# Substitutions in a minibinder against a bacterial VOC domain-containing protein

Target, a bacterial VOC domain-containing protein: MKITSIDHVQLAMPSGRELDAEFFYSEVLGMSVVPKPEALQRRGGRWFKSGTAQIHLGVDSGFTAVKKAHPGIVVEGFDELVERLKSFNINFVLDDEIPQLRRMYVEDPFGNRIEIIDQRSLSDLPY

Starting minibinder, 83 residues: MKEFEEIIKELKKAKTEREQFKVAVKLAKLMGKATKEEALEFMKEFVKISKKQGLESNNVYPLKLQRKGKGLSKEAEEIIKNA

Predicted structure:
Amino acid sequence: MKITSIDHVQLAMPSGRELDAEFFYSEVLGMSVVPKPEALQRRGGRWFKSGTAQIHLGVDSGFTAVKKAHPGIVVEGFDELVERLKSFNINFVLDDEIPQLRRMYVEDPFGNRIEIIDQRSLSDLPY
Amino acid sequence: MKEFEEIIKELKKAKTEREQFKVAVKLAKLMGKATKEEALEFMKEFVKISKKQGLESNNVYPLKLQRKGKGLSKEAEEIIKNA
């Protein structure tokens, strides 16, 4: 028995803000909106995909952003993403506590924290 | 400004929430390049036309971000309230 991969990450969102989710995950992060299974369409929310990465935003009527739990995602074109964040005035925090590892933290429209890692810094680690 | 004129033309044609949201994203991109004074004038006209058409997406996330970044959150609230 072994775990082979993570299929997706589920995050919460409030009802009625699906277009704000599309703005952040599609326009800003460059992910594609994917159709939900027909049985789940009435729940609201949005699913996003880029390559094998999937993020599912599900509606939670009692939603409160979790302060410590967050997904970490790896991106190509980290500097291009930084410029997109700046152009939309989306705050981010660069983290340099681990030498050679380039990463930042950003919040989605709902307050979910997303850790974003520069793919190039993973392959360039000296050891 | 020619970009803003095109945005307003597009807004006047918008029939659905999704169409209006797409125009709002375009305005947010323009506001990111604009001065505070230009952004204020863009916002005044956008709100006025949106209300005439019965389309109310002035509180969408991308516009709120730019208003905050320009220090226009208070002015935006007044404009939306009084439109």
């Amino acid at each position: 028995m072994k775990i082979t991969s993570i299929d997706h990450v589920q995050l919460a969102m409030p009802s009625g803000r699906e277009l704000d989710a599309e703005f952040f995950y599609s326009e800003v992060l460059g992910m594609s909106v994917v159709p939900k299974p027909e049985a789940l369409q009435r729940r609201g929310g949005r699913w996003f995909k880029s390559g094998t990465a999937q993020i599912h935003l599900g509606v939670d009527s009692g939603f409160t952003a979790v302060k410590k739990a967050h997904p970490g995602i790896v991106v190509e074109g980290f500097d291009e993403l930084v410029e997109r964040l700046k152009s939309f005035n989306i705050n981010f925090v660069l983290d340099d506590e681990i030498p050679q590892l380039r990463r930042m933290y950003v919040e989605d429209p709902f307050g979910n924290r997303i850790e974003i890692i520069d793919q190039r810094s993973l392959s360039d680690l000296p050891y | 400004m020619k970009e803003f004129e095109e945005i307003i033309k597009e807004l006047k044609k918008a029939k659905t929430e999704r169409e209006q949201f797409k125009v709002a994203v375009k305005l947010a991109k323009l506001m990111g390049k604009a001065t505070k004074e230009e952004a204020l004038e863009f916002m005044k006209e956008f709100v006025k036309i949106s209300k005439k058409q019965g389309l109310e997406s002035n509180n969408v996330y991308p516009l709120k971000l730019q208003r905050k970044g320009k220090g226009l959150s208070k002015e935006a609230e007044e404009i939306i309230k009084n439109a």

## The site

The site combined a helical stretch of the target (Leu19, Asp20, Glu22, Phe23 and Glu27) with helical Ser87 and Phe88 and the loop residues Asn89, Ile90 and Pro109. It offered hydrophobic side chains alongside acidic ones.

On binder helix 2, Glu17, Arg18 and Phe21 touched target Leu19, while Phe21 and Val25 lay against target Phe23. Binder Arg18 and Lys29 formed salt bridges with target Glu22 and Glu27, respectively. On binder helix 4, Tyr61 and Pro62 also met target Phe23, and Tyr61, Leu65 and Gln66 made backbone-mediated hydrogen bonds with target Asp20, Asn89 and Ser87, respectively.

All structures and outcomes here were computed, and none was tested experimentally. Each mutant changed the incumbent, the best binder design so far, and was compared with it.

## Val23Ala + Leu40Ile + Arg67Met

Taken together, these substitutions were predicted to favor binding, and the mutant became the incumbent. None of the three positions touched the target steadily before or after. Elsewhere, binder Phe21, Ala28 and Leu65 gained contact with target Glu22, Phe88 and Phe23, respectively, while the losses included the salt bridge from binder Lys29. The benefit was probably indirect, perhaps through adjusted helix packing.

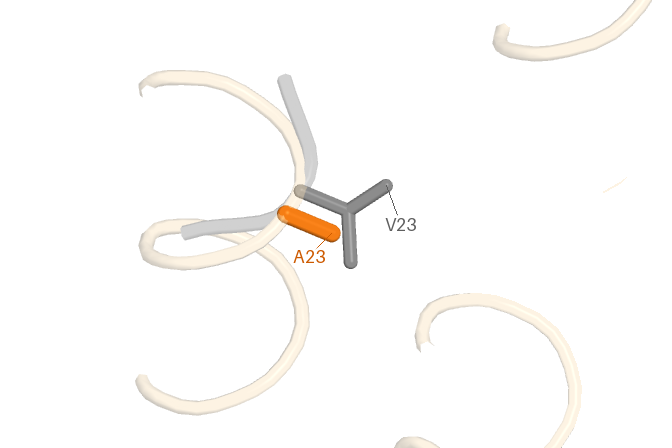
Val23Ala, with the old side chain gray and the new one orange; target residues, blue in close-ups, were too distant to draw. Throughout, dashed lines are the polar contacts of just the one model drawn; the discussion ignores those that don't recur across predictions.

## Phe21Ala + Ala28Tyr

In this mutant, predicted recognition of the target was far poorer. Binder Phe21 had covered target Leu19, Glu22 and Phe23, but alanine reached only Leu19. Binder Tyr28 added target Phe23 to the existing Phe88 contact, and the pose shifted. Removing bulk at one point on helix 2 while adding it at another may have unseated the helix.

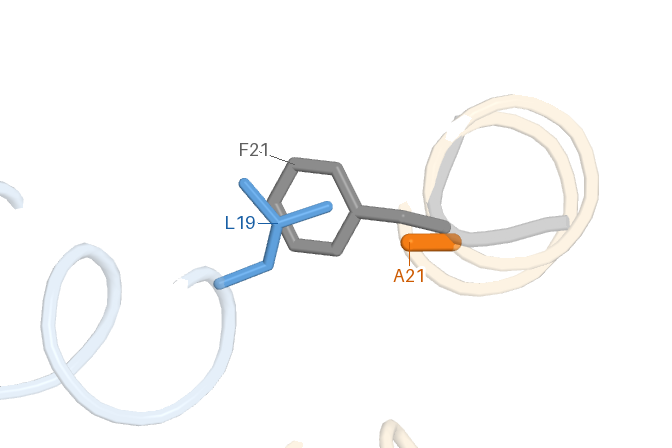
Phe21Ala beside target Leu19, with the old binder laid onto the new pose.

## Phe21Leu + Phe46Tyr

This mutant was expected to bind more tightly than the incumbent, and both substitutions were carried forward. Binder Leu21 kept target Leu19, Glu22 and Phe23 and added Glu27. Binder Lys22 gained a salt bridge to that glutamate, and binder Glu17 settled against target Leu19. Leucine may have fitted better than the ring, although position 46, on helix 3 and without steady target contact, could have helped indirectly.

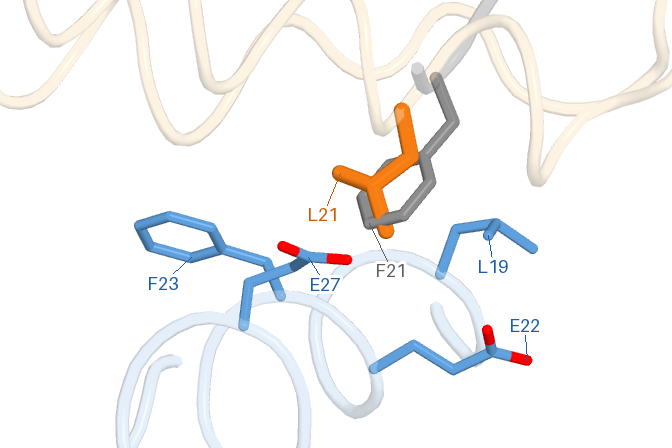
Phe21Leu with target Leu19, Glu22, Phe23 and Glu27.

## Glu17Phe + Leu21Lys + Gln66Leu

As a set, these substitutions strongly disfavored predicted binding. The binder could not be placed reliably, so its new contacts were unknown. Lysine introduced charge where binder Leu21 had met target Leu19 and Phe23, and leucine could not reproduce the side-chain hydrogen bond from binder Gln66 to target Ser87. Either could have been costly.

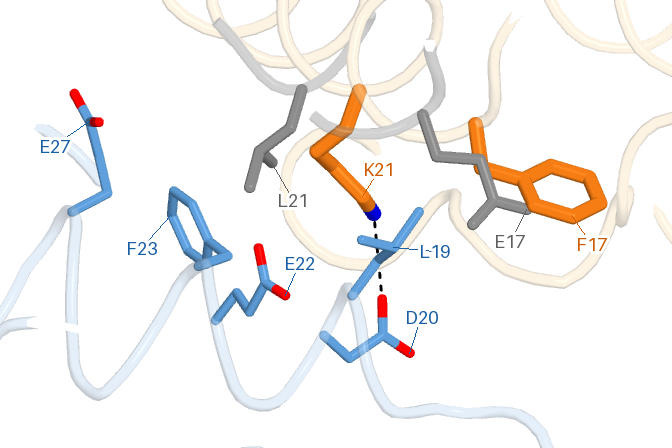
Leu21Lys and Glu17Phe with target Leu19, Asp20, Glu22, Phe23 and Glu27.

## Lys22Tyr + Ala28Ile + Lys68Ser

Modelled recognition was much poorer in this mutant. Binder Tyr22 gave up the salt bridge to target Glu27, Ile28 reached target Phe23 as well as Phe88, and Ser68 lost a glancing contact with target Asn89. Binder Leu21 also left target Leu19 and Glu27. The missing charge pair and extra bulk at position 28 were both plausible causes.

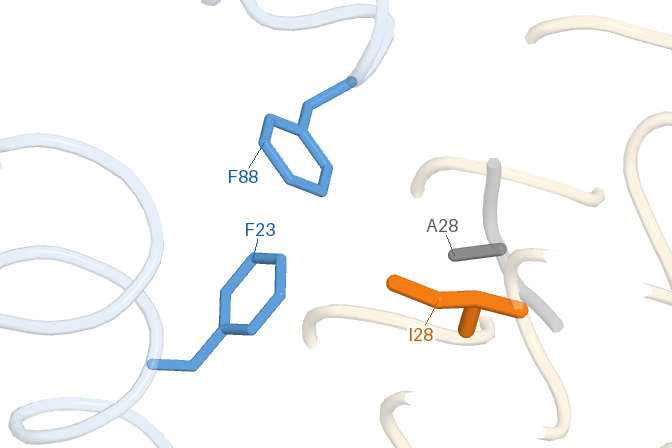
Ala28Ile with target Phe23 and Phe88.

## Glu17Tyr + Val25Leu

Far weaker binding was expected of this mutant than of the incumbent. No dependable docking emerged. Binder Val25 had sat among target Phe23, Glu27 and Phe88, where a longer side chain may not have fitted. The tyrosine replacing binder Glu17 beside target Leu19 could also have contributed.

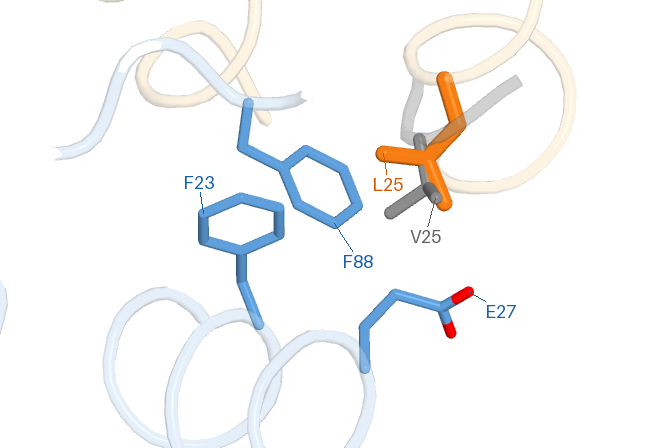
Val25Leu with target Phe23, Glu27 and Phe88.

## Tyr61Ile + Leu65Phe + Gln66Leu

In combination, these substitutions were computed to disfavor binding strongly. Binder Tyr61 had rested on target Asp20, Phe23 and Pro109, whereas isoleucine only grazed Asp20. Binder Phe65 reached new target residues, including Phe24 and Pro109, but the hydrogen bonds from positions 65 and 66 disappeared. The new packing apparently did not repay the losses along helix 4.

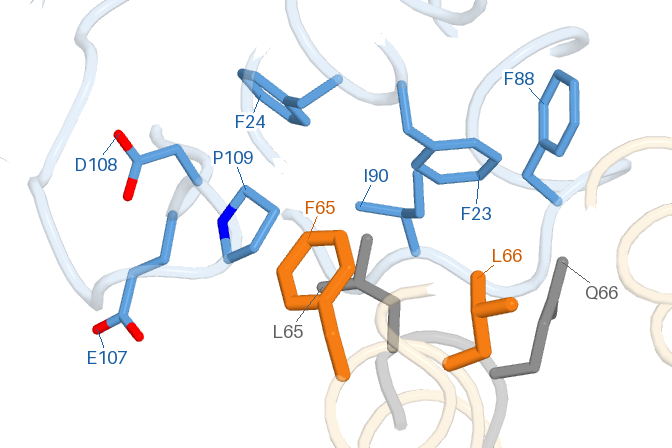
Leu65Phe and Gln66Leu near target Phe23, Phe24, Phe88, Ile90 and Pro109, with the old binder laid onto the new pose.

## Glu17Ile + Lys29Asp + Tyr61Val

Predicted recognition fell sharply in this mutant. The original binder residues had touched target Leu19 (position 17), Phe88 (29), and Asp20, Phe23 and Pro109 (61), but the new complex was too uncertain to interpret. Losing the aromatic ring, or bringing another negative charge toward an acidic site, might have been responsible.

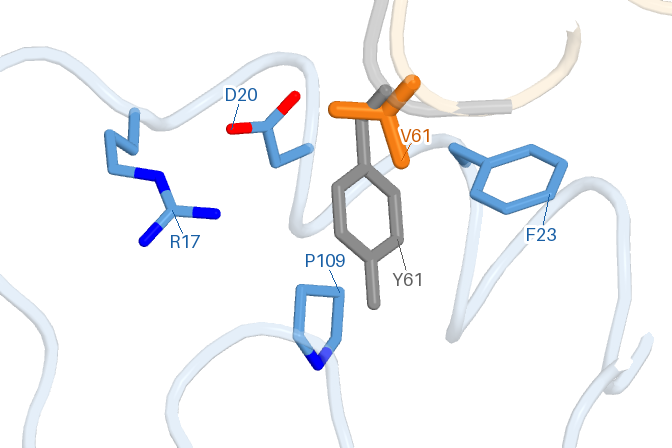
Tyr61Val with target Arg17, Asp20, Phe23 and Pro109.

## Tyr61Trp + Pro62Val

This mutant was expected to bind much more weakly than the incumbent. Binder Trp61 kept tyrosine's partners and added target Phe24 and Ile90, while Val62 kept target Phe23 and added Phe88. However, binder Lys22 lost its salt bridge to target Glu27. Broader local contact may have come at the expense of fit elsewhere, or of proline's backbone restraint.

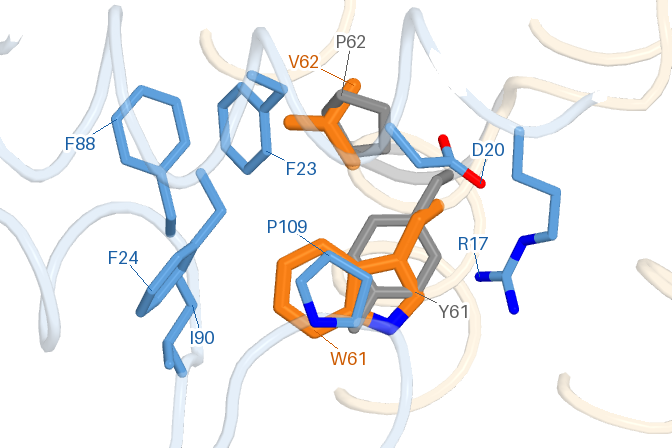
Tyr61Trp and Pro62Val with target Asp20, Phe23, Phe24, Phe88, Ile90 and Pro109.

## Tyr61Arg + Pro62Val

This pair weighed heavily against predicted binding. Binder Arg61 formed a salt bridge with target Asp20, but lost target Phe23 and Pro109 and approached the like charge of target Arg17. That looked like a poor trade, although Pro62Val, which again added target Phe88, was shared with the previous mutant and could have harmed both.

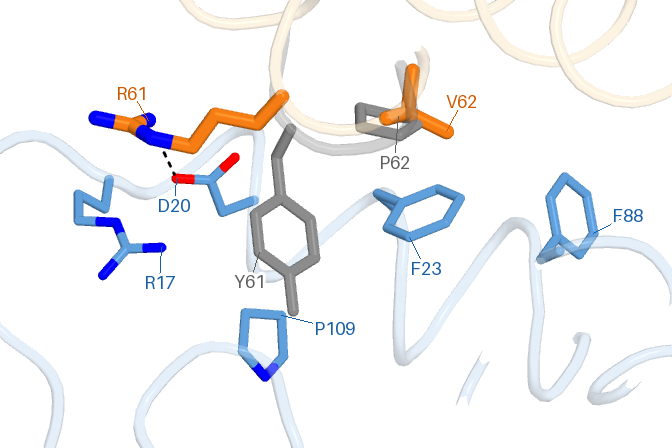
Tyr61Arg and Pro62Val with target Arg17, Asp20, Phe23, Phe88 and Pro109.

## Asn59Met + Gly69Ile

In this mutant, computed recognition was far poorer. Binder loop residue 59 extended its reach from target Leu19 to Asp20 and Phe23, and Ile69 pressed on target Asn89, which glycine had only brushed. Meanwhile, binder Leu21 lost target Leu19, and Lys22 lost its packing against target Glu27. The larger side chains may have disturbed the seating of helix 2.

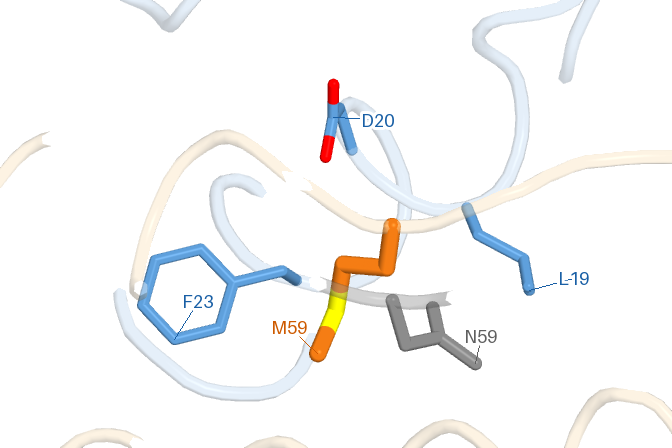
Asn59Met with target Leu19, Asp20 and Phe23.

## Glu17Pro + Pro62Tyr + Leu65Ile

Compared with the incumbent, this mutant was expected to bind far more weakly. Binder positions 17 and 62 still touched target Leu19 and Phe23, respectively. Binder Ile65 leaned on target Asn89 but lost leucine's hydrogen bond there and its contacts with target Phe23 and Ile90. Branching nearer the backbone may have spoiled that fit, and the new proline could have strained helix 2.

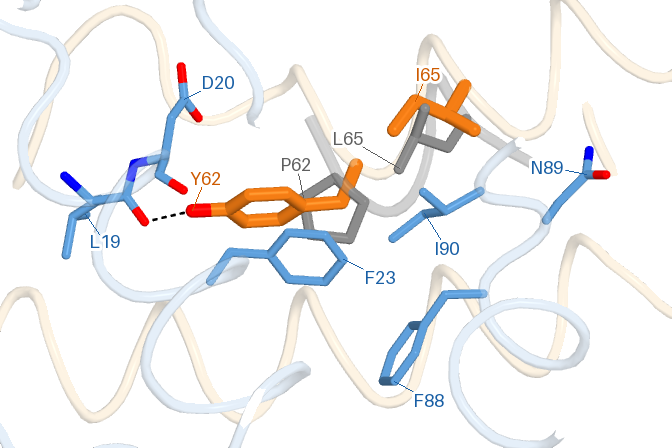
Leu65Ile and Pro62Tyr with target Phe23, Asn89, Ile90 and neighboring residues.

## Tyr61Val + Leu65His

Together, these substitutions were predicted to impair binding severely. Binder Val61 kept target Asp20 and Phe23 but lost Pro109. Binder His65 hydrogen-bonded with target Asn89 and kept Ile90 but lost Phe23. Polar bonding apparently could not make up for reduced hydrophobic coverage.

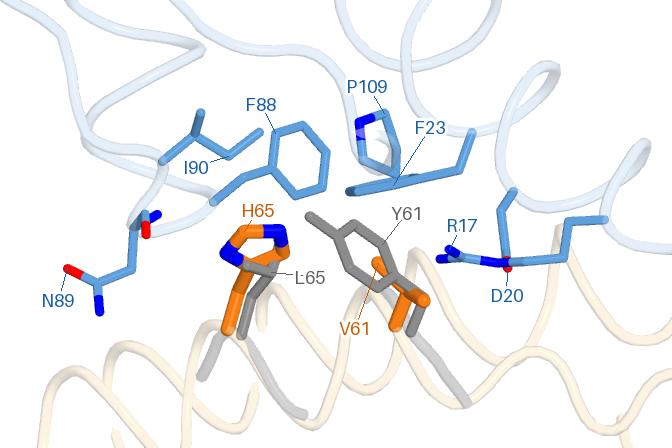
Leu65His and Tyr61Val with target Asp20, Phe23, Asn89, Ile90 and Pro109.

## Arg18Met + Ala28Phe + Ser57Phe

Modelled recognition was poorer in this mutant. Binder Met18 lost the salt bridge to target Glu22, and Phe57 lost serine's contact with target Leu19. Binder Phe28 reached target Phe23 in addition to Phe88, and the pose shifted. The mutant containing Tyr28 had also shifted, suggesting limited room for a ring there.

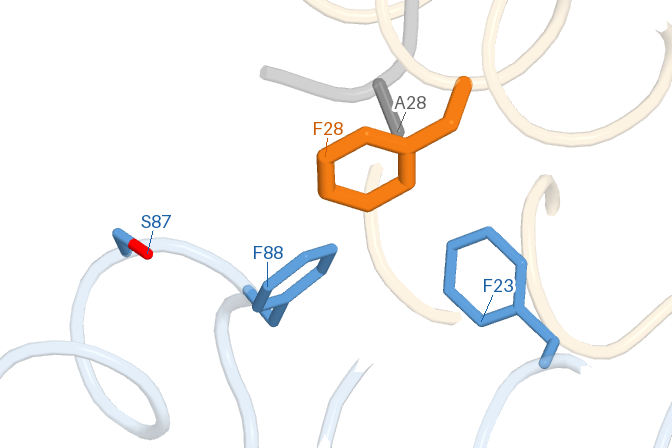
Ala28Phe with target Phe23, Ser87 and Phe88.

## Lys22Asn + Gln66Leu + Gly69Ser

Much weaker binding than the incumbent's was expected here. Binder Asn22 only skimmed target Glu27, without a salt bridge. Binder Leu66 kept target Phe88 but lost the hydrogen bond to Ser87, while binder Ser69 made firmer contact with target Asn89. The lost polar interactions probably outweighed that gain.

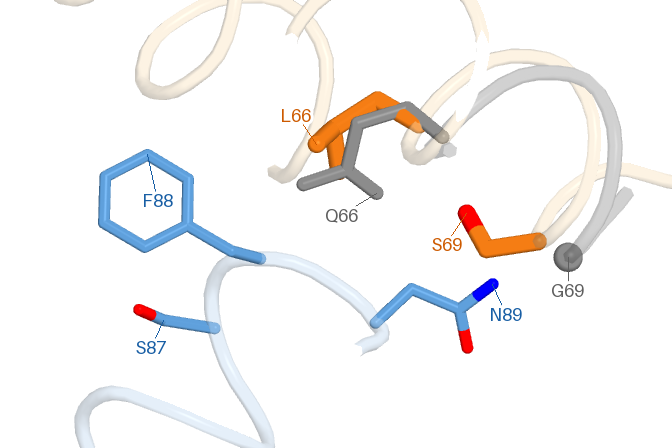
Gln66Leu and Gly69Ser with target Ser87, Phe88 and Asn89.

## Arg18Gln + Leu21Phe + Tyr61Asp

Taken as a group, these substitutions strongly disfavored computed binding. The binder's placement was unreliable. Phenylalanine had been accommodated at position 21 earlier, so suspicion fell more on the others: Gln18 removed the charge paired with target Glu22, and Asp61 put an acid where tyrosine had touched target Asp20.

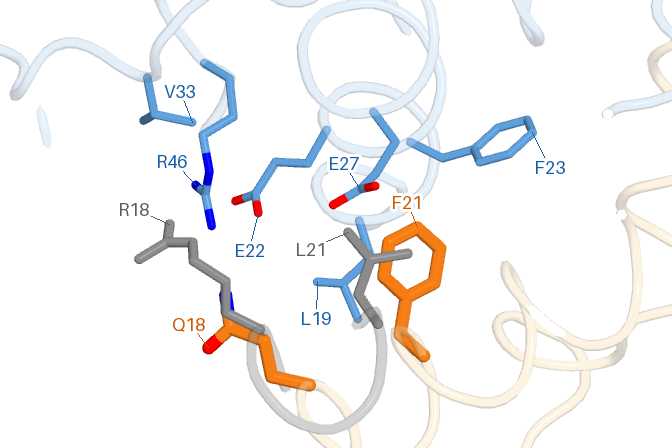
Leu21Phe and Arg18Gln with target Leu19, Glu22, Phe23, Glu27, Val33 and Arg46.

## Glu17Met + Ser57Thr + Gln66Lys

Predicted recognition was far poorer in this mutant. Binder Met17 still touched target Leu19, and Lys66 preserved the interactions with target Ser87 and Phe88. Binder Thr57 lost target Leu19, and Lys22 stopped packing against target Glu27. These modest changes did not explain so large a decline.

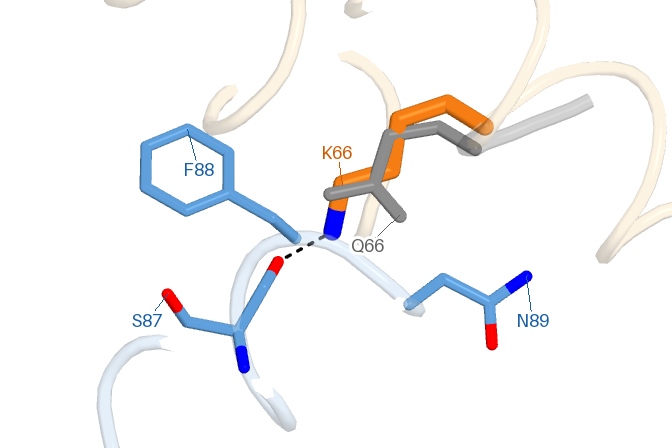
Gln66Lys with target Ser87, Phe88 and Asn89.

## The final design

The best design carried Val23Ala + Leu40Ile + Arg67Met and Phe21Leu + Phe46Tyr. It was predicted to be far better than the start, with a confidently modelled interface.

Final sequence: MKEFEEIIKELKKAKTEREQLKAAVKLAKLMGKATKEEAIEFMKEYVKISKKQGLESNNVYPLKLQMKGKGLSKEAEEIIKNA

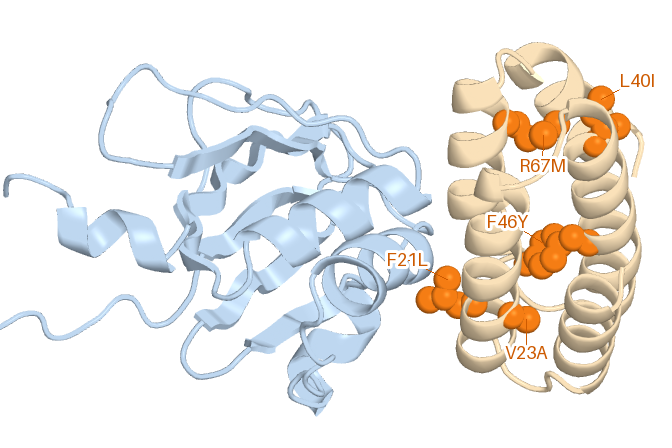
The final complex, with the target pale blue, the binder pale orange and the substituted side chains as orange spheres.

## What this target wants from a binder

The predictions favored moderate hydrophobic side chains on binder helix 2: Leu21 over target Leu19 and Phe23, Val25 against target Phe23 and Phe88, and a small Ala28 beside target Phe88. Positive binder residues Arg18 and Lys22 complemented target Glu22 and Glu27.

On binder helix 4, they favored keeping aromatic Tyr61 across target Asp20, Phe23 and Pro109, compact Pro62 on target Phe23, aliphatic Leu65 against target Phe23 and Ile90, and Gln66 donating a hydrogen bond to the backbone of target Ser87.

They disfavored mutants that enlarged binder positions 25 or 28, put alanine or lysine at 21, removed the positive charge at 18 or 22, or replaced those helix 4 residues. Mutants altering Glu17, Ser57, Asn59 or Gly69 of the binder also fared worse. Because substitutions always came in groups, each positional preference remained an inference. Added contacts often accompanied a worse prediction, and four of the five retained substitutions made no steady target contact, so the fit of the whole interface appeared to matter more than the reach of any one side chain.